# A nanobody against a DUF4240 protein, replacement by replacement

The surface this nanobody covers combines a stretch of β-strand, the side of a neighbouring helix, an acidic loop and a patch of mixed charge. It belongs to a DUF4240 domain-containing protein from Pseudomonadota. All structures here are predicted, and every judgement of binding is inferred from them rather than measured.

Target sequence: MAWTVFEYLYRDADNHKAFGKVALEGVGADADWSAALKKLDEELYFVAEQVGLPPLYDRLYRWSENAPTDSDHYWHEFIAISVLDESILPTDISPVGTTEAFLDRLMGVGSWNIRPS

Starting nanobody: EVQLLESGGGEVQPGGSLRLSCAASGFTTIFAYMSWYRQAPGKQREWVSIISPLGRTKYAESVKGRFTISRDNAKNTLYLQMSSLRAEDTAVYYCARTGNPFGRAGDLDDVDYWGQGTLVTVKP

Structure prediction before any mutation:
């Protein structure tokens, strides 16, 4: 069984960072990934919740005791994808569904809601 | 595990050319932001170039028009083609994976993996 590992980060207004890795079951075709990555804002930015990924900003807020402010945004930043051809995931990587479902969600985003109402 | 291994450094005369290579493992280079940095003796490490997953490139002003970043998907390898080399290009060149290519290009804190470096010496 092959997994796609998707790596991303959240950066707050003070440049504090939280890094995340999730596993997607299966491997997408390069062309499908290229098309889906064009949906990212400036080839980089996305809102994690809108593509079914866990938001990373909660990790930063447990250290600060503050929720996001109006000056903070919900943008997450894409880092990389890789293929892991193993049947057992490392303990620091959580499965979050299939690559096909993720690509469908990303391709279906109409606009990025960086400030939930 | 992510690994980056540079090669292709060496000595060259002013005006000469070199091609640096960076073999990557543990991820797919075409779906990552990849960069070259360099560090001259006694200087801070500085950004040279970056390539995006979709193939957009940016260059430091000092190398624009002389250096070309590219990659070979079949070999999972990043390249830096250097031409019209000058004495001030003498440095250790580092391959890097970065997470923020269009914000503050050149921010070292944005690099999550570094290669070991390869030395380029442009003779006086």
């Amino acid at each position: 069984m092959a997994w796609t590992v998707f790596e991303y980060l959240y950066r707050d207004a003070d440049n504090h960072k939280a890094f995340g890795k999730v596993a997607l079951e299966g491997v997408g075709a390069d062309a499908d990934w290229s098309a889906a990555l064009k949906k990212l804002d400036e080839e980089l930015y996305f809102v994690a919740e809108q593509v079914g990924l866990p938001p990373l900003y909660d990790r930063l807020y447990r250290w600060s005791e503050n929720a996001p402010t109006d000056s903070d945004h919900y943008w997450h930043e894409f880092i990389a994808i890789s293929v892991l051809d193993e049947s057992i995931l490392p303990t620091d990587i959580s499965p979050v569904g299939t690559t096909e479902a993720f690509l469908d969600r990303l391709m279906g985003v109409g606009s990025w809601n960086i400030r939930p109402s | 595990e992510v690994q980056l291994l540079e090669s292709g450094g060496g000595e060259v005369q002013p005006g000469g050319s070199l091609r640096l290579s960076c073999a990557a493992s543990g991820f797919t280079t075409i779906f990552a932001y990849m960069s070259w940095y360099r560090q001259a003796p006694g200087k801070q490490r500085e950004w040279v170039s970056i390539i995006s997953p979709l193939g957009r490139t940016k260059y430091a002003e000092s190398v624009k028009g002389r250096f070309t970043i590219s990659r070979d998907n079949a070999k999972n390898t990043l390249y830096l083609q250097m031409s019209s080399l000058r004495a001030e290009d003498t440095a250790v060149y580092y391959c890097a994976r970065t997470g923020n290519p269009f914000g503050r290009a050149g921010d070292l804190d944005d690099v999550d993996y570094w290669g070991q470096g390869t030395l380029v010496t442009v003779k006086p």

Numbering runs sequentially along each chain, not by an antibody scheme. Of the binder's three recognition loops, CDR1 lies between the target's strand at Ile81 and its helix at Trp33, CDR2 faces target Glu43, and CDR3 reaches target Glu7, Arg11 and Lys17. Each variant is made from the current lead, initially this starting design, and compared with it.

## Variant 1: CDR2

Changing binder Arg56 to Ser gives a better predicted binder. The arginine only grazes target Glu43, whereas the serine hydrogen-bonds to it. A short side chain that engages the carboxylate is probably worth more than a long one that, in this setting, does not. This variant becomes the current lead.

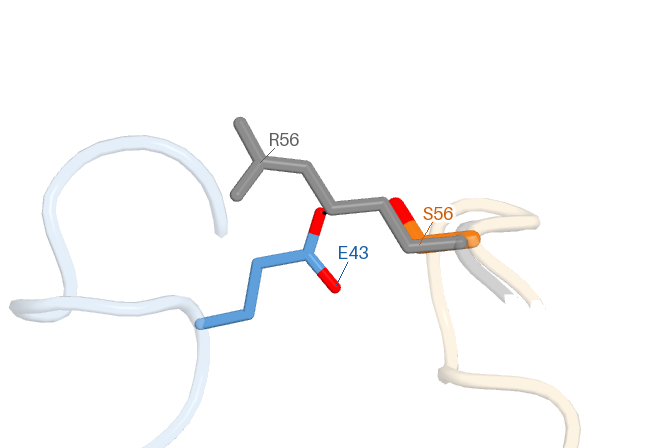
Binder Arg56 to Ser beside target Glu43, with the old side chain gray, the new one orange and the target blue. In every panel, a dashed line is a polar contact in that particular model; the description keeps to bonds found in a majority of the models.

## Variant 2: CDR1

Thr28 to Val, Phe31 to Leu and Tyr33 to Leu are together disfavored by the calculation. The backbone bonds to target Val83 and Ile81 survive, but binder Leu31 no longer reaches target Asp30. Binder Leu33, lacking a hydroxyl, loses the hydrogen bond to the target's Glu43 backbone, along with the packing against Leu44. The lost aromatic side chains are the likely cost.

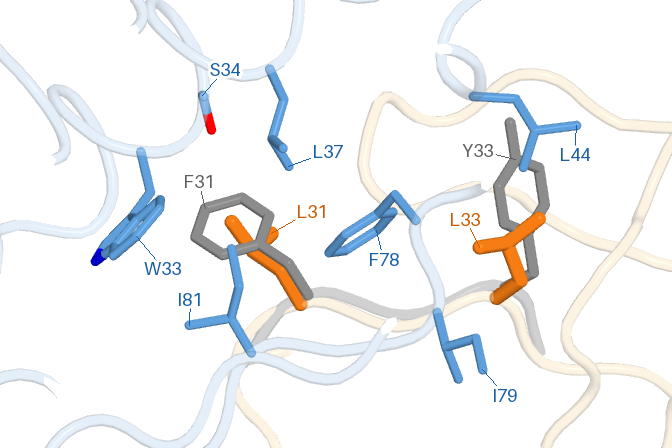
Phe31 to Leu and Tyr33 to Leu, with target Trp33, Leu37, Leu44 and Ile81.

## Variant 3: CDR1

With Thr28 to Ile, Ile30 to Leu and Phe31 to Tyr, predicted binding is essentially unchanged, and the current lead stays. Binder Tyr31 keeps a ring against target Trp33, Leu37 and Ile81 and hydrogen-bonds to the Asp30 backbone. Binder Leu30 gives up packing against target Ile81, while binder Leu54 gains a backbone hydrogen bond to target Glu43. These exchanges may simply cancel.

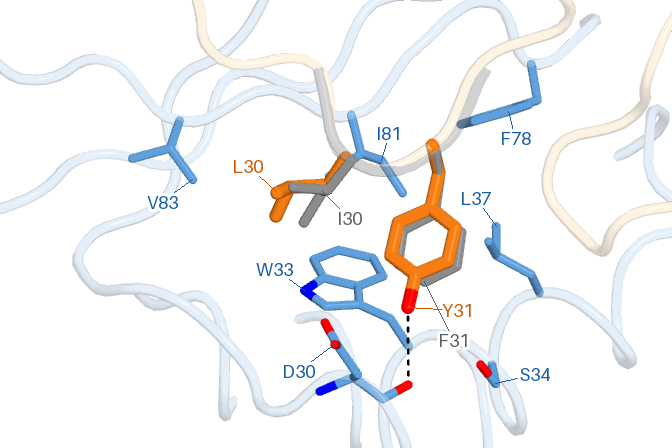
Phe31 to Tyr and Ile30 to Leu, with target Asp30, Trp33, Ile81 and Val83.

## Variant 4: CDR3

The predicted effect of Gly103 to Arg is negative. Where glycine has no lasting contact, arginine forms a salt bridge with target Glu42 and rests on Tyr45. Over in CDR1, however, binder Thr28 and Ile30 lose their backbone bonds to target Val83 and Ile81. The new contact seems to come at the price of more valuable strand pairing.

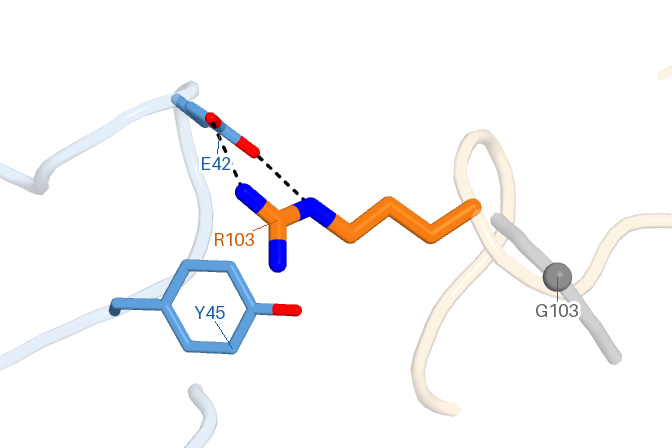
Gly103 to Arg, with target Glu42 and Tyr45.

## Variant 5: CDR1 and CDR3

Combining Thr28 to Trp, Ile30 to Tyr and Arg104 to Ser makes a poorer predicted binder. Binder Trp28 adds packing against target Val83, but the side chain at binder position 30 leaves target Ile81 and Val83 for Asp30. Binder Ser104 loses only a glancing contact with target Asn15. Giving up isoleucine's hydrophobic fit against the strand may be what matters.

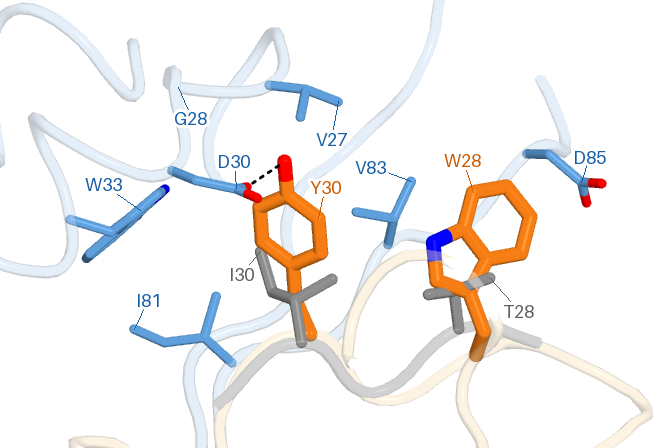
Ile30 to Tyr and Thr28 to Trp, with target Asp30, Ile81 and Val83.

## Variant 6: CDR1 and CDR2

The calculation strongly disfavors Phe31 to Thr, Leu54 to Glu and Ser56 to Lys. No reliable pose emerges, so we can reason only from the old contacts. Binder Phe31 and Leu54 both lean on the target helix around Leu37. Threonine would cover less of it, and glutamate would bring a negative charge near target Glu43.

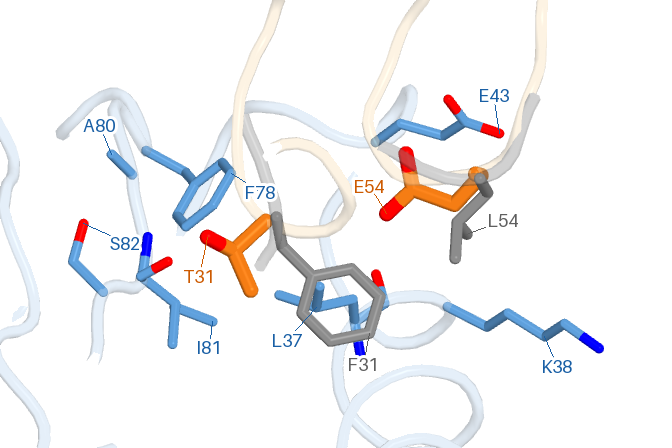
Phe31 to Thr and Leu54 to Glu, laid onto the earlier design's pose, with target Leu37, Lys38, Glu43 and Ile81.

## Variant 7: CDR2 and CDR3

Leu54 to Val, Ser56 to Arg and Asp110 to Asn yield a much poorer predicted binder, which cannot be placed with confidence. Valine has less reach toward the target helix, and neutral asparagine cannot reproduce the salt bridges to target Arg11 and Lys17. Since the starting design docks with Arg56, that replacement alone is unlikely to explain the collapse.

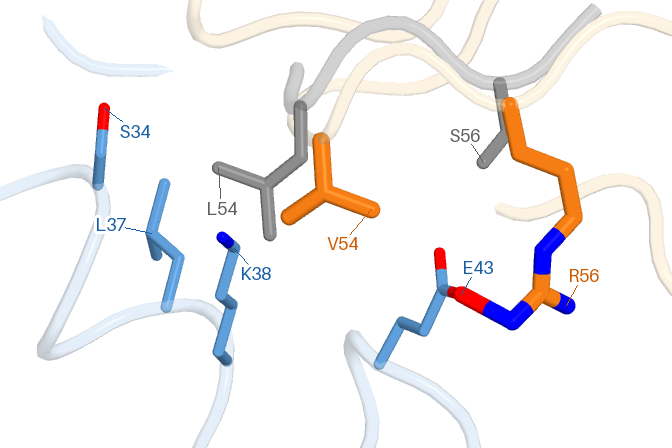
Leu54 to Val and Ser56 to Arg, with target Ser34, Leu37, Lys38 and Glu43.

## Variant 8: All three loops

For Phe31 to Ile, Leu54 to Gln and Asp107 to Leu, the predicted effect is negative. Binder Ile31 packs only against target Trp33. Binder Gln54 bonds to the target's Leu37 backbone but leaves Ser34 and Lys38, and binder Leu107 loses a faint contact with target Asn15. Strand pairing also slips, with binder Thr29 taking over from Thr28 opposite target Val83. Both the thinner packing and the slip could contribute.

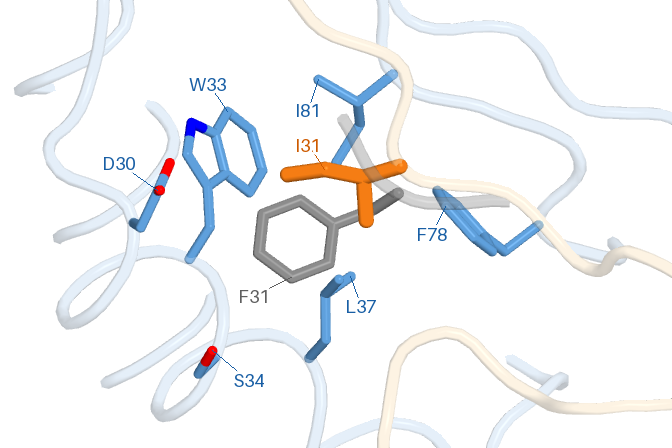
Phe31 to Ile, with target Asp30, Trp33, Leu37 and Ile81.

## Variant 9: CDR1 and CDR3

A variant carrying Ile30 to Met, Arg97 to Phe and Asn100 to Asp is disfavored by the calculation. Binder Met30 trades target Val83 for Trp33, and binder Asp100 hardly meets target Arg11 despite its complementary charge. Binder Phe97 loses the salt bridge to target Glu7, and binder Ser52 its bond to target Glu43. New CDR1 backbone bonds to target Asp85 apparently do not compensate.

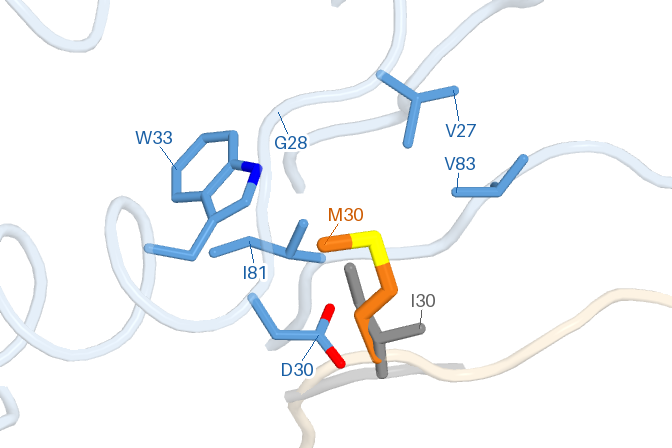
Ile30 to Met, with target Trp33, Ile81 and Val83.

## Variant 10: CDR3

Gly99 to Pro is neutral in the calculation and is not carried forward. The glycine skims the target around Leu9 and Ile79, while proline settles against Ile79. The loop seems to tolerate a more rigid residue here without profiting from it.

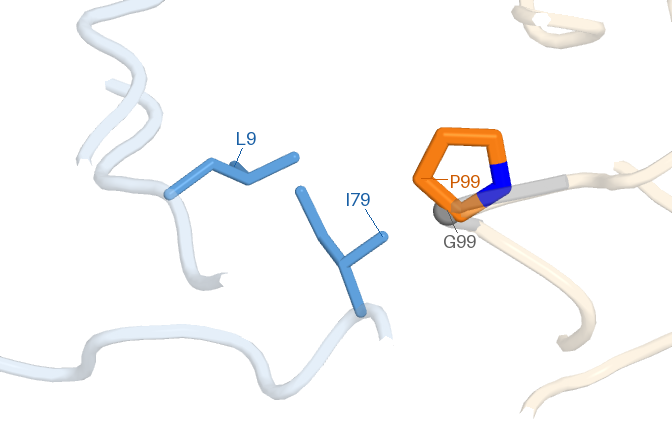
Gly99 to Pro, with target Leu9 and Ile79.

## Variant 11: CDR3

Pro101 to Leu, Phe102 to Leu and Asp107 to Leu produce a poorer predicted binder. In the current lead, the proline and phenylalanine rings both sit against target Leu44, whereas none of the new leucines makes a firm contact. Hydrophobicity alone appears insufficient, perhaps because the contact depends on the loop's shape.

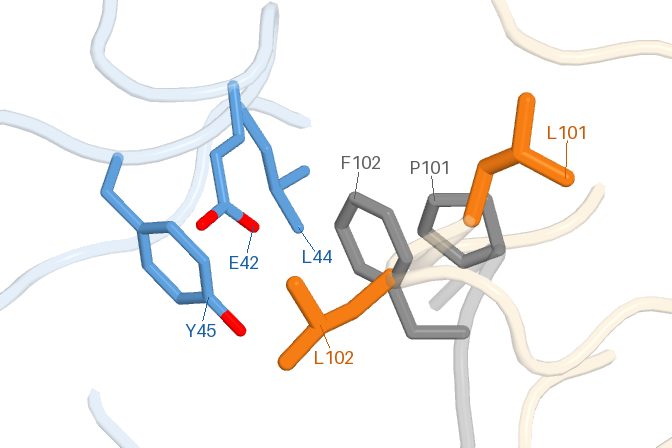
Pro101 to Leu and Phe102 to Leu, with target Glu42, Leu44 and Tyr45.

## Variant 12: CDR1

Together, Thr28 to Leu, Phe31 to His and Tyr33 to Ile have a strongly negative predicted effect. There is no trustworthy pose to inspect. Plausibly, the more polar histidine suits the target's Trp33 and Leu37 patch poorly, while isoleucine cannot supply tyrosine's hydrogen bond to the target's Glu43 backbone.

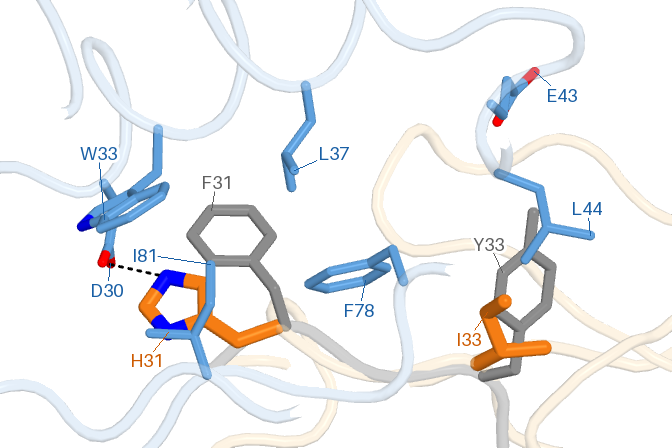
Phe31 to His and Tyr33 to Ile, with target Trp33, Leu37, Glu43 and Leu44.

## Variant 13: CDR1

Thr28 to Asn, Thr29 to Ile and Ile30 to Tyr are heavily disfavored by the calculation. Binder positions 28 and 30 lose their backbone bonds to target Val83 and Ile81, and binder Ile29 loses threonine's hydrogen bond to target Ser82. This stretch comes away from the strand. Tyr30 keeps its backbone bond in variant 5, so it is probably not the sole cause.

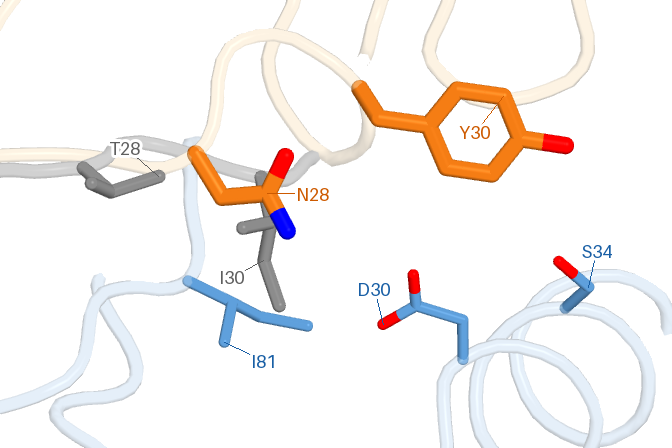
Ile30 to Tyr and Thr28 to Asn, with the old binder laid onto the new pose beside target Asp30, Ser34 and Ile81.

## Variant 14: CDR1 and CDR3

Introducing Ile30 to Trp, Tyr33 to Met and Asn100 to Trp gives a poorer predicted binder. Binder Trp30 lies against target Asp30, and positions 28 and 30 lose their strand pairing. Binder Met33 lacks the bond to the target's Glu43 backbone, and binder Trp100 merely brushes target Arg11. Again, a large ring seems ill suited to binder position 30.

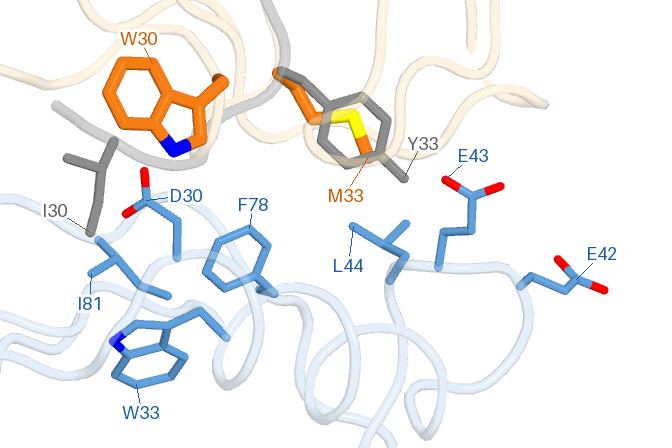
Tyr33 to Met and Ile30 to Trp, with target Asp30, Glu43, Leu44 and Ile81.

## Variant 15: CDR1 and CDR3

The predicted effect of Phe27 to Ser, Thr28 to Asp and Arg97 to Trp is negative. Binder Asp28 keeps the backbone bond to target Val83, but binder Ser27 loses target Ser82, and binder Trp97 loses target Glu7 and Ala80. A new salt bridge from binder Asp107 to target Lys17 seems insufficient recompense. As in variant 9, an aromatic residue fails to take over the arginine's contacts.

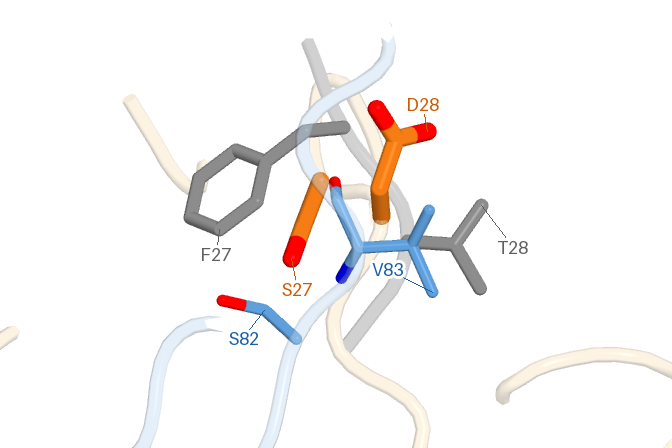
Thr28 to Asp and Phe27 to Ser, with target Ser82 and Val83.

## Variant 16: CDR2 and CDR3

Ser56 to Arg, Asn100 to Gly and Pro101 to Gly give a much better predicted binder, which becomes the current lead. This time Arg56 forms a salt bridge with target Glu43, which also gains packing from binder Pro53 and a backbone hydrogen bond from binder Leu54. The glycines only skim target Arg11 and Leu44, while binder Arg104 now lies against that arginine. A more pliable CDR3 may let CDR2 seat more closely, which would reconcile this with variant 1, but no single replacement can take the credit.

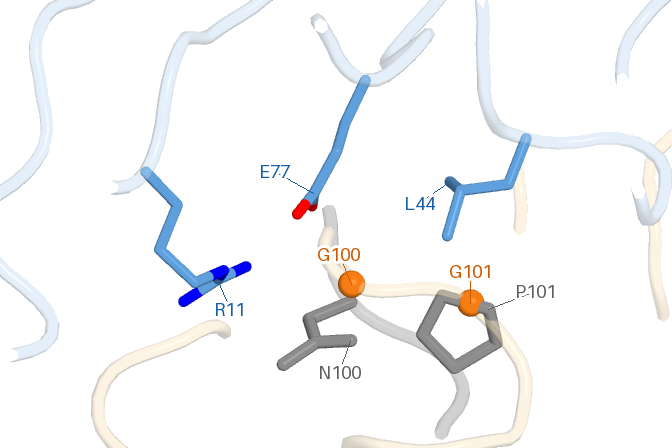
Asn100 to Gly and Pro101 to Gly, with target Arg11, Leu44 and Glu77.

## Variant 17: CDR2 and CDR3

Ser52 to Asp, Pro53 to Ser and Arg104 to Lys are strongly disfavored by the calculation. Binder Asp52 loses the hydrogen bond to target Glu43, plausibly through charge repulsion, and binder Ser53 loses proline's packing against target Glu43 and Phe78. Binder Lys104 stays against target Arg11 but drops the bond to Asn15. Farther off, binder Phe27 leaves target Val5, Leu84 and Ile93, suggesting a wider shift.

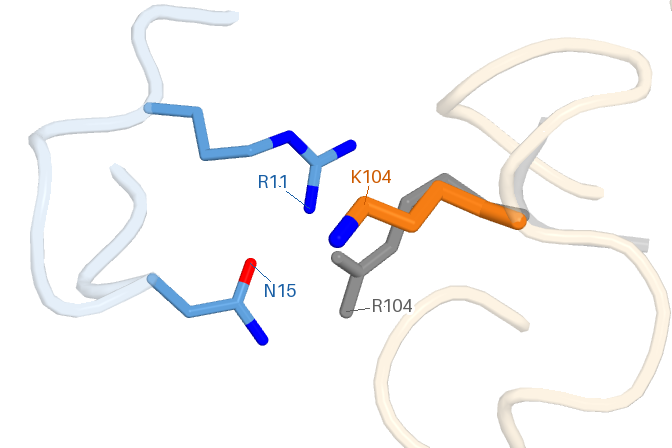
Arg104 to Lys, with target Arg11 and Asn15.

## The final design

Variant 16 is the best overall, and a much better predicted binder than the start, with a confidently modelled interface. Because position 56 returns to arginine, the only net replacements are Asn100 to Gly and Pro101 to Gly. That pair therefore accounts for the predicted gain over the start, though their separate shares are unknown.

Final nanobody: EVQLLESGGGEVQPGGSLRLSCAASGFTTIFAYMSWYRQAPGKQREWVSIISPLGRTKYAESVKGRFTISRDNAKNTLYLQMSSLRAEDTAVYYCARTGGGFGRAGDLDDVDYWGQGTLVTVKP

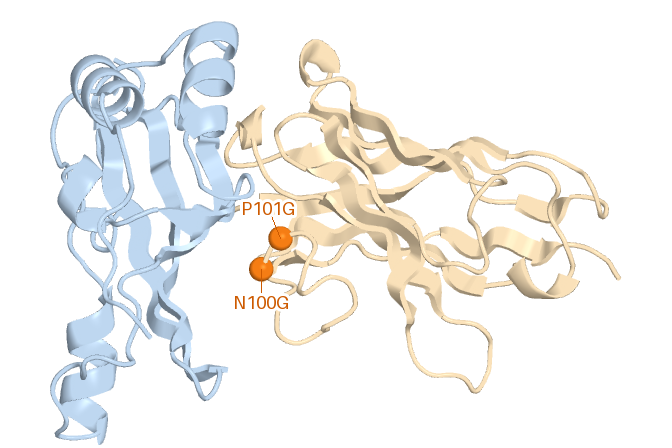
The whole final complex, with the target pale blue, the binder pale orange and the positions that differ from the start as orange spheres.

## What this target wants from a binder

The predictions favor a CDR1 whose backbone pairs with target Ile81 and Val83. Binder position 28 keeps its backbone bond with varied side chains. Its neighbours appear choosier, although they are only ever changed in combination: Phe27 for packing, Thr29 for a hydrogen bond, a branched aliphatic residue at 30, Phe or Tyr at 31 against the target helix, and Tyr33 to reach the target's Glu43 backbone.

In CDR2 they favor surrounding target Glu43, using binder Ser52 as a hydrogen-bond donor, Pro53 and Leu54 for packing, and Ser or Arg at 56, depending on CDR3. In CDR3 they favor glycines at 100 and 101, with binder Arg97 opposite target Glu7 and binder Asp110 opposite target Arg11 and Lys17.

The disfavored variants suggest avoiding large rings at binder positions 30 and 97, aliphatic residues at 31 and 33, acidic residues at 52 and 54, and new contacts gained at the expense of strand pairing.